A minibinder against a peptidyl-prolyl cis-trans isomerase

The binder covered a patch of peptidyl-prolyl cis-trans isomerase made up of aromatic and aliphatic side chains, glycine-containing loops and a stretch of polar and charged residues. All structures and outcomes described here were computed, and none was measured in an experiment.

Target sequence: MSQNKNRPLSQNKNRPRLLLTSHGRAAVLSGPCAKVEPMSMEKPEIDFPGEAPDDMVIDDIVVGTGDEAKAGDTVIVHYVGVAHSSGEEFDASYNRQEPLRFRLGIGQVISGWDQGVVGMKVGGRRQLTIPPHLGYGDRGAGGVIKPGETLIFVVDLLGVR

Starting binder, 63 residues: EDLEKYYSEWDLQFYRRILWFVRKYGAPKEEAVRLFKEWIRDGRPDYVALEKDGKTYVLIYGI

Folding the sequences together gives this model.
Amino acid sequence: MSQNKNRPLSQNKNRPRLLLTSHGRAAVLSGPCAKVEPMSMEKPEIDFPGEAPDDMVIDDIVVGTGDEAKAGDTVIVHYVGVAHSSGEEFDASYNRQEPLRFRLGIGQVISGWDQGVVGMKVGGRRQLTIPPHLGYGDRGAGGVIKPGETLIFVVDLLGVR
Amino acid sequence: EDLEKYYSEWDLQFYRRILWFVRKYGAPKEEAVRLFKEWIRDGRPDYVALEKDGKTYVLIYGI
């Protein structure tokens, strides 16, 4: 991979990453997923009982072993998103069998994604629990995402360009 | 219907999601083109809505 991964755009949110930057111990989770898993990953089930957190929660389900996603990179992901209040799925790239490609860190996606996908490595699976202020805020989206909704995503990083 | 001549790959990515969405609900392919052009016209909002058989279905764009 000869991509330039060290050119972040406006990656600086001036906020410390909640748990991601302080979780240097995540490296021990990379071993079982060293194999090539880009197209064989199955759509995950999302379960998040309990109260919506005040801050974004990042949980590495699988730590990848490939290239690291940095601000400014074009990333290729699969994802599932559910509304915390109802557990109802509102979107999943798996359903259409087409990964999403976007440029990380430039506001093409909600802030929770721009912050939460940074640092993933290809082959990884990460759960993002995104409070409304890093998601769709008080406006929601089309009634499917209500005002003030907490979002739960599972994101699979398939590639970095 | 030569969308590739006039739209970026970024926009065409969402057009293909709209096409999948429209087909999922049994609406004609021409509806996908209409929804896509409206989405562009409206400044790329976070969702598109399909009305079919008295029901409204929503596809969320804004990840």

In the starting model, the binder's first helix presented W10, Q13, R16, R17 and W20 to target residues between N95 and Q108. Its strand residues Y47, V58 and I60 lay against the target loop from A141 to V144, and its terminal I63 reached target Y79 and W113. Each step mutated the best design so far, the current lead, and was compared with it.

1. G62K made predicted binding much stronger. The glycine, in the binder's terminal loop, had offered only a backbone hydrogen bond to target Y136. Lysine kept that bond, lay against target Q108 and V109, and hydrogen-bonded to the backbone of G107, which probably anchored the loop better. The pose shifted, bringing binder I60 onto target F90, and this variant became the current lead.

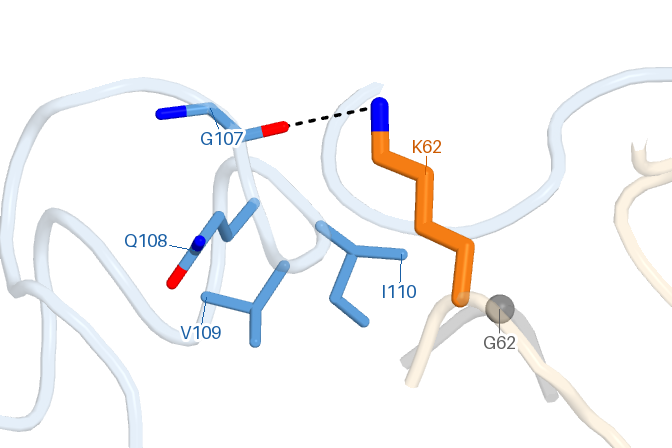
G62K is shown with the old binder laid onto the new pose, the old side chain gray, the new one orange, and target G107, Q108, V109 and I110 blue. These views use one predicted model apiece and draw its polar contacts as dashes; the text counts only contacts that most of the models share.

2. W20N ranked far lower. In the lead, this helix tryptophan covered target N95 and R96 and hydrogen-bonded to the N95 backbone. Asparagine kept only the R96 contact in a shifted pose, suggesting that it could not replace the reach and broad face of the indole.

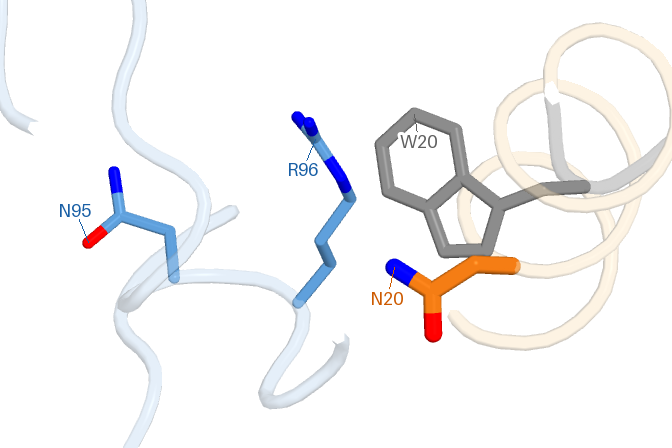
W20N is shown beside target N95 and R96.

3. E9D+A49Q gave a predicted gain. Neither original residue had touched the target consistently. The binder took a different pose, in which D9 on the helix formed a salt bridge with target R101, while Q49 on the first strand just grazed target G142. The charge pair is a plausible cause, but neither mutation was tested alone. Both were carried forward.

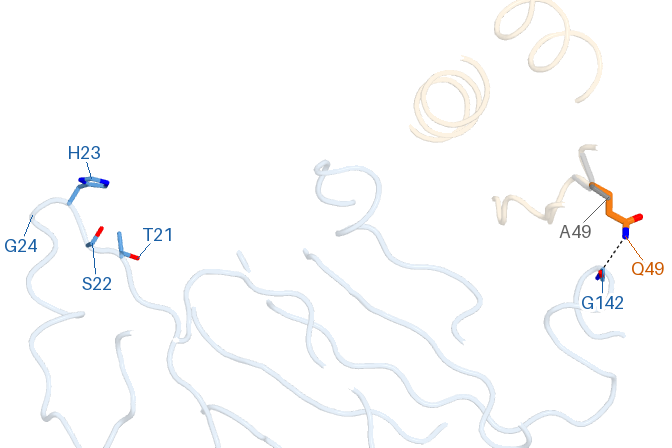
A49Q is shown with target T21, S22, H23, G24 and G142.

4. With D9Y+Q49F, predicted affinity fell sharply. The binder could no longer be placed reliably, so there were no new contacts to read. Loss of the charge that paired with target R101, or aromatic bulk near target G142, could have been responsible.

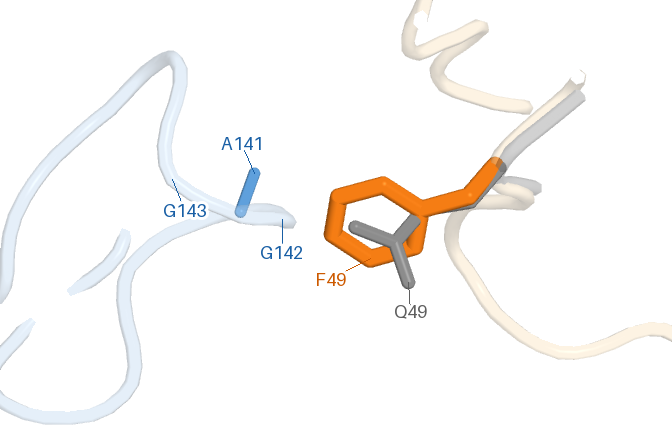
Q49F is laid onto the earlier design's pose, beside target A141, G142 and G143.

5. R16S+K62I weakened predicted binding. On the helix, serine replaced the arginine's salt bridge and packing against target E98 with a hydrogen bond. In the loop, isoleucine still touched target V109 but no longer Q108, and binder W10 lost its contact with V109. Both sites gave something up, so the cost could not be assigned to either.

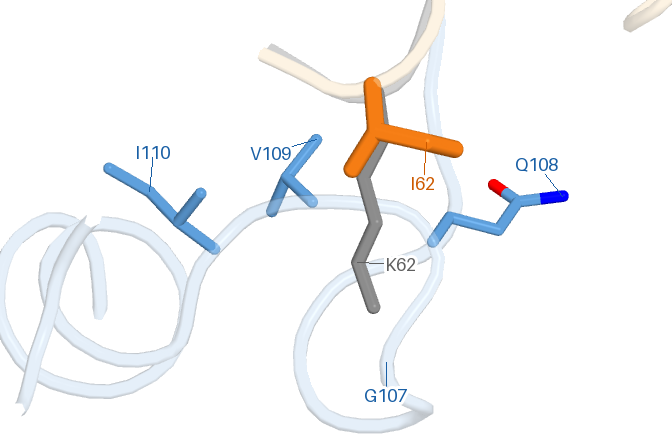
K62I is shown with target G107, Q108, V109 and I110.

6. W20E+K62G brought a large predicted loss. Glutamate retained contact with target R96 but lost N95, as asparagine had, and glycine gave up the packing against target Q108 and V109. The shifted pose offered new contacts, including a salt bridge from binder R17 to target D91, but these evidently did not compensate. The result agreed with the earlier single mutations at both positions.

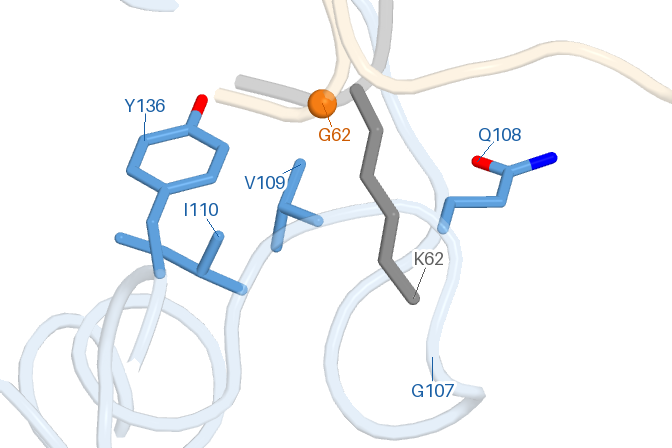
K62G is shown with target G107 through I110 and Y136.

7. The modelled interface improved with W10D+I60L. The helix tryptophan had rested on target L100, F102, Q108 and V109, whereas aspartate formed a salt bridge with R101 and a hydrogen bond with Q108. On the second strand, leucine kept the contact with target F90 and added V144 and I145. As the pose shifted, the backbone of binder D9 bonded to target R101, and binder Y47 lost its bond to the target G142 backbone. Better charge pairing, wider nonpolar packing or both may explain the gain. The pair joined the current lead.

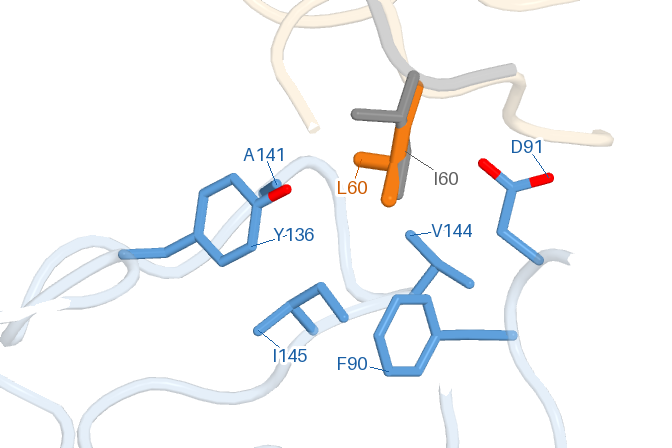
I60L is shown among target F90, D91, Y136, A141, V144 and I145.

8. Q13T made predicted binding much weaker. The helix glutamine had lain along target R101 and hydrogen-bonded to its backbone, while threonine made no lasting contact. The D9 backbone bond and the D10 salt bridge from the binder to R101 also disappeared, suggesting that glutamine supported a small network around that arginine.

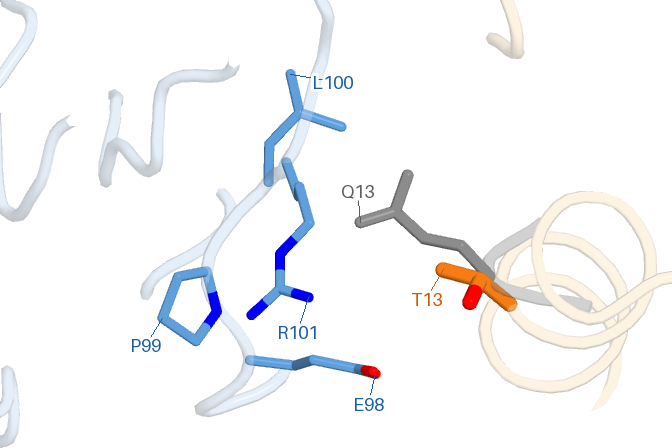
Q13T is shown beside target E98, P99, L100 and R101.

9. L60K+I63W ranked far below the current lead and gave no trustworthy pose. Binder L60 had occupied a nonpolar patch, and I63 had nestled among target Y79, L100, W113 and F153, with a main-chain hydrogen bond to I110. A charge at the first site or an oversized ring at the second could each have disrupted the fit.

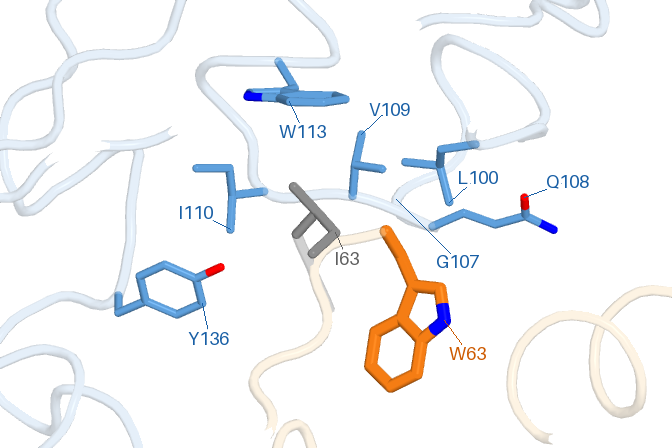
I63W is laid onto the earlier design's pose, with target L100, G107 through I110, W113 and Y136.

10. Predicted affinity fell steeply with Q13N. Asparagine only brushed target R101 and lost the hydrogen bond to its backbone, and binder D9 again lost its bond to that residue. Because asparagine keeps the amide but is one methylene shorter, reach appeared to matter here, as the threonine result had also implied.

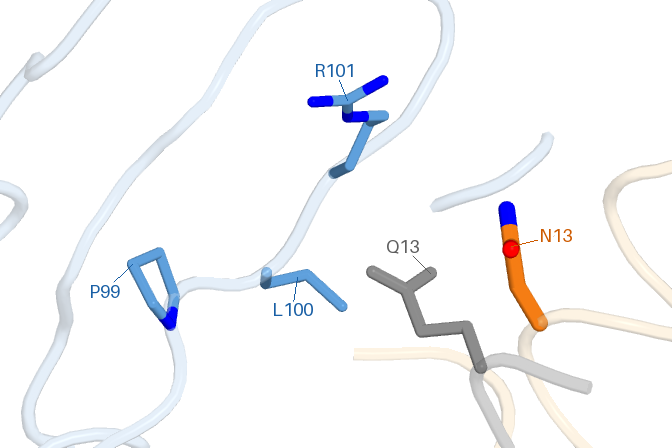
Q13N is shown beside target P99, L100 and R101.

11. The modelled interface deteriorated badly with D10V+K62H. Valine lost the aspartate's links to target R101 and Q108, and binder D9 and Q13 also gave up contacts with R101. Histidine preserved the lysine's contacts and added a hydrogen bond to the target Q108 backbone. That pattern pointed toward position 10, although the mutations were not separated.

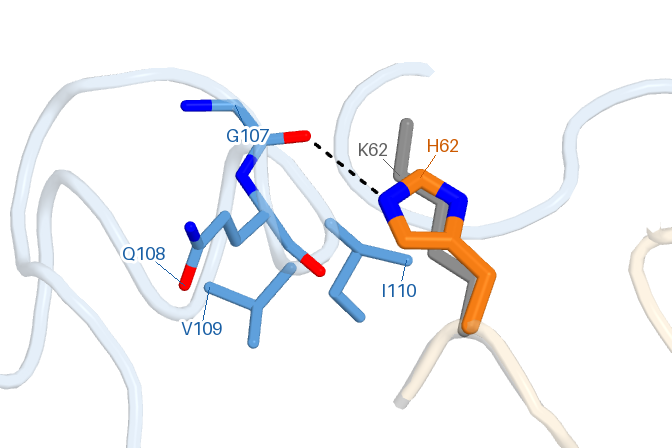
K62H is shown with target G107, Q108, V109 and I110.

12. Q49S+L60I left predicted binding about the same. Neither glutamine nor serine at binder position 49 engaged the target steadily. Isoleucine kept target V144 and exchanged F90 and I145 for Y136, so either aliphatic side chain seemed acceptable in this setting. The current lead was retained.

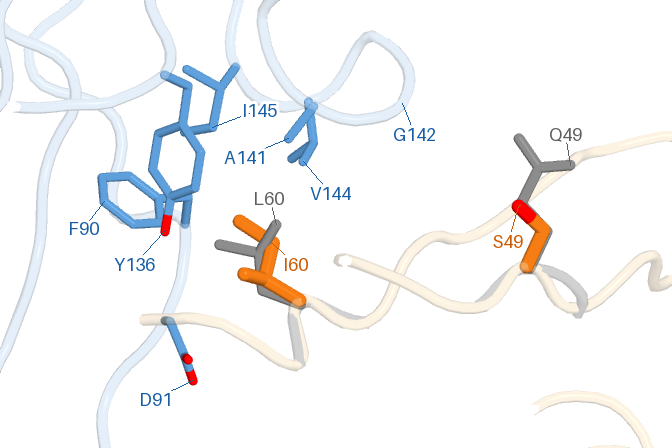
L60I and Q49S are shown with target F90, D91, Y136, A141, G142, V144 and I145.

13. Y47W+I63V ranked about level with the current lead. Tryptophan lay on target A141 and G142 as tyrosine had, and valine kept all the partners of the terminal isoleucine. A shift in pose moved binder L60 from target V144 to D91 and broke the bond from binder K62 to target G107. These conservative mutations appeared to be tolerated, but were not carried forward.

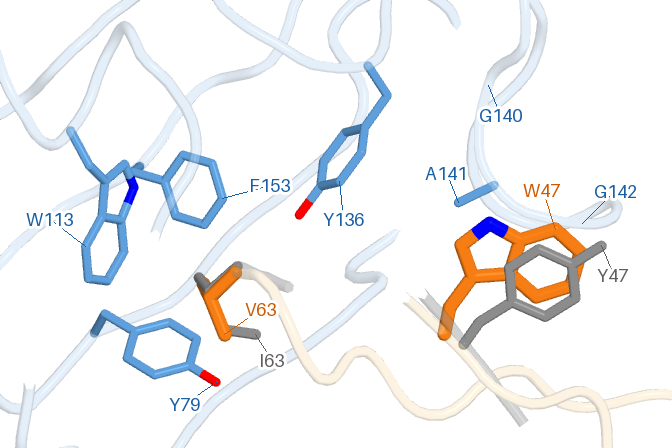
I63V and Y47W are shown with target Y79, W113, Y136, G140, A141, G142 and F153.

14. V58R caused a large predicted loss. The valine, on the second strand, had sat against target V144, and with arginine no dependable pose emerged. A long, charged side chain probably could not be accommodated at this small nonpolar contact.

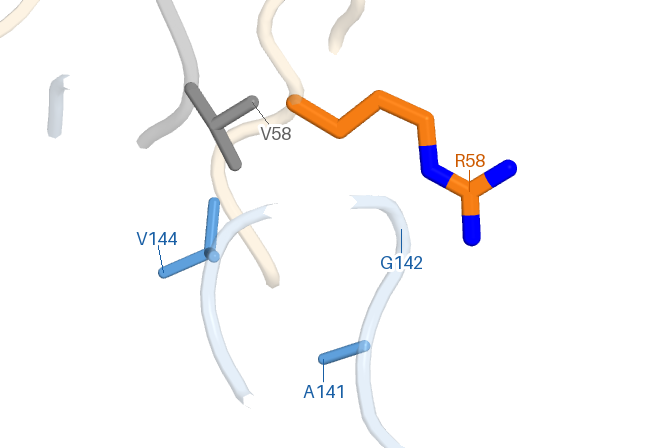
V58R is shown beside target A141, G142 and V144.

15. Predicted affinity was essentially unchanged by K62L+I63L. Binder L62 lost target G107 and Q108 but packed against V109, I110 and Y136. Binder L63 kept target Y79 and W113 while losing L100 and F153. Both positions retained their main-chain hydrogen bonds, and new packing may have offset the losses. The current lead stayed in place.

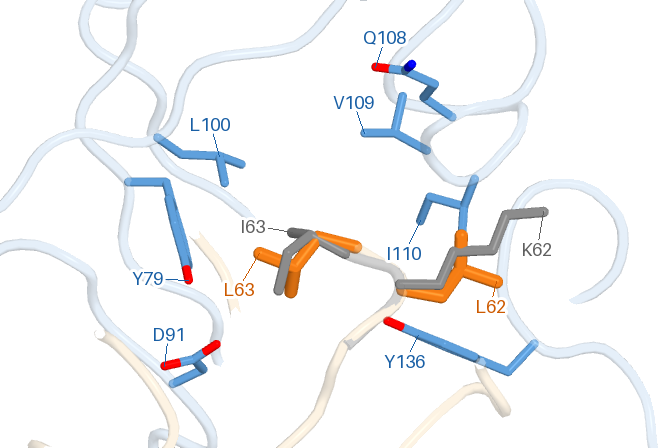
I63L and K62L are shown with target Y79, D91, L100, Q108, V109, I110 and Y136.

16. Q13K+D46T ranked far lower, and the binder could not be positioned with confidence. Loop residue D46 had made no persistent target contact in the lead, whereas Q13 had held target R101. Lysine would have put a positive charge beside that arginine, a likely penalty, though a contribution from D46T could not be excluded.

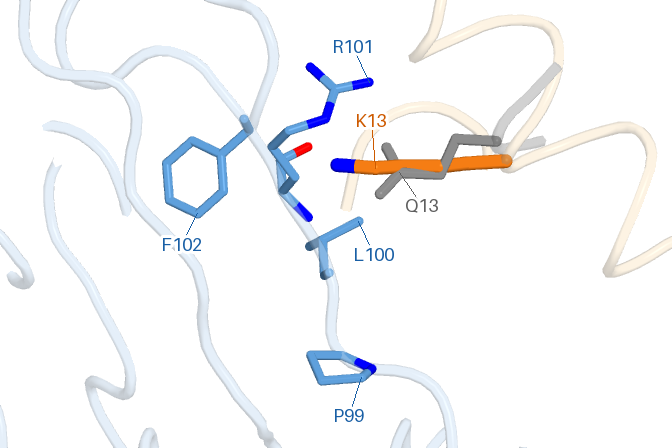
Q13K is laid onto the earlier design's pose, beside target P99, L100, R101 and F102.

The best design overall came from step 7 and carried E9D+W10D+A49Q+I60L+G62K. It ranked far higher than the start, and its interface was predicted with confidence.

Final binder: EDLEKYYSDDDLQFYRRILWFVRKYGAPKEEAVRLFKEWIRDGRPDYVQLEKDGKTYVLLYKI

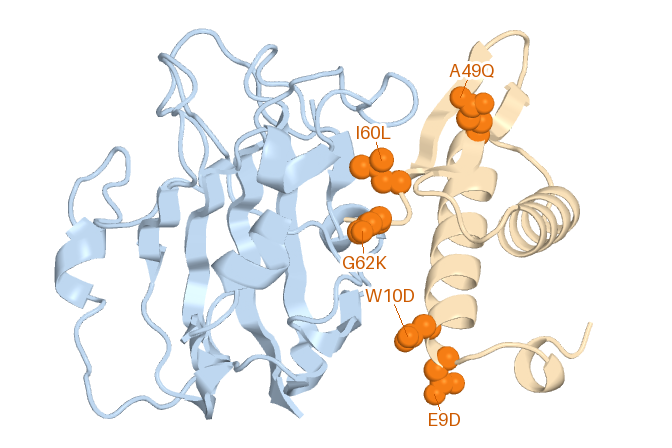
The whole final complex is shown with the target pale blue, the binder pale orange and the side chains that differ from the start as orange spheres.

Along the binder's helix, the predictions favored a polar network around target R101, with glutamine at 13 and aspartates at 9 and 10, although the aspartates were tested only in paired mutations. They also favored tryptophan at 20 over target N95 and R96, and the best design kept R16 paired with target E98. On the strands, they favored valine at 58 against target V144 and accepted leucine or isoleucine at 60 and either tyrosine or tryptophan at 47. In the terminal loop, they favored a side chain at 62 that could lie along target V109 and its neighbors, such as lysine or leucine, followed by a modest aliphatic residue at 63 against target Y79 and W113. They argued against shortening residue 13, replacing W20 with a small polar or acidic residue, leaving glycine at 62 and putting arginine at 58. Less directly, the paired mutations warned against lysine at 13 or 60, valine at 10, and aromatic bulk at 9, 49 or 63.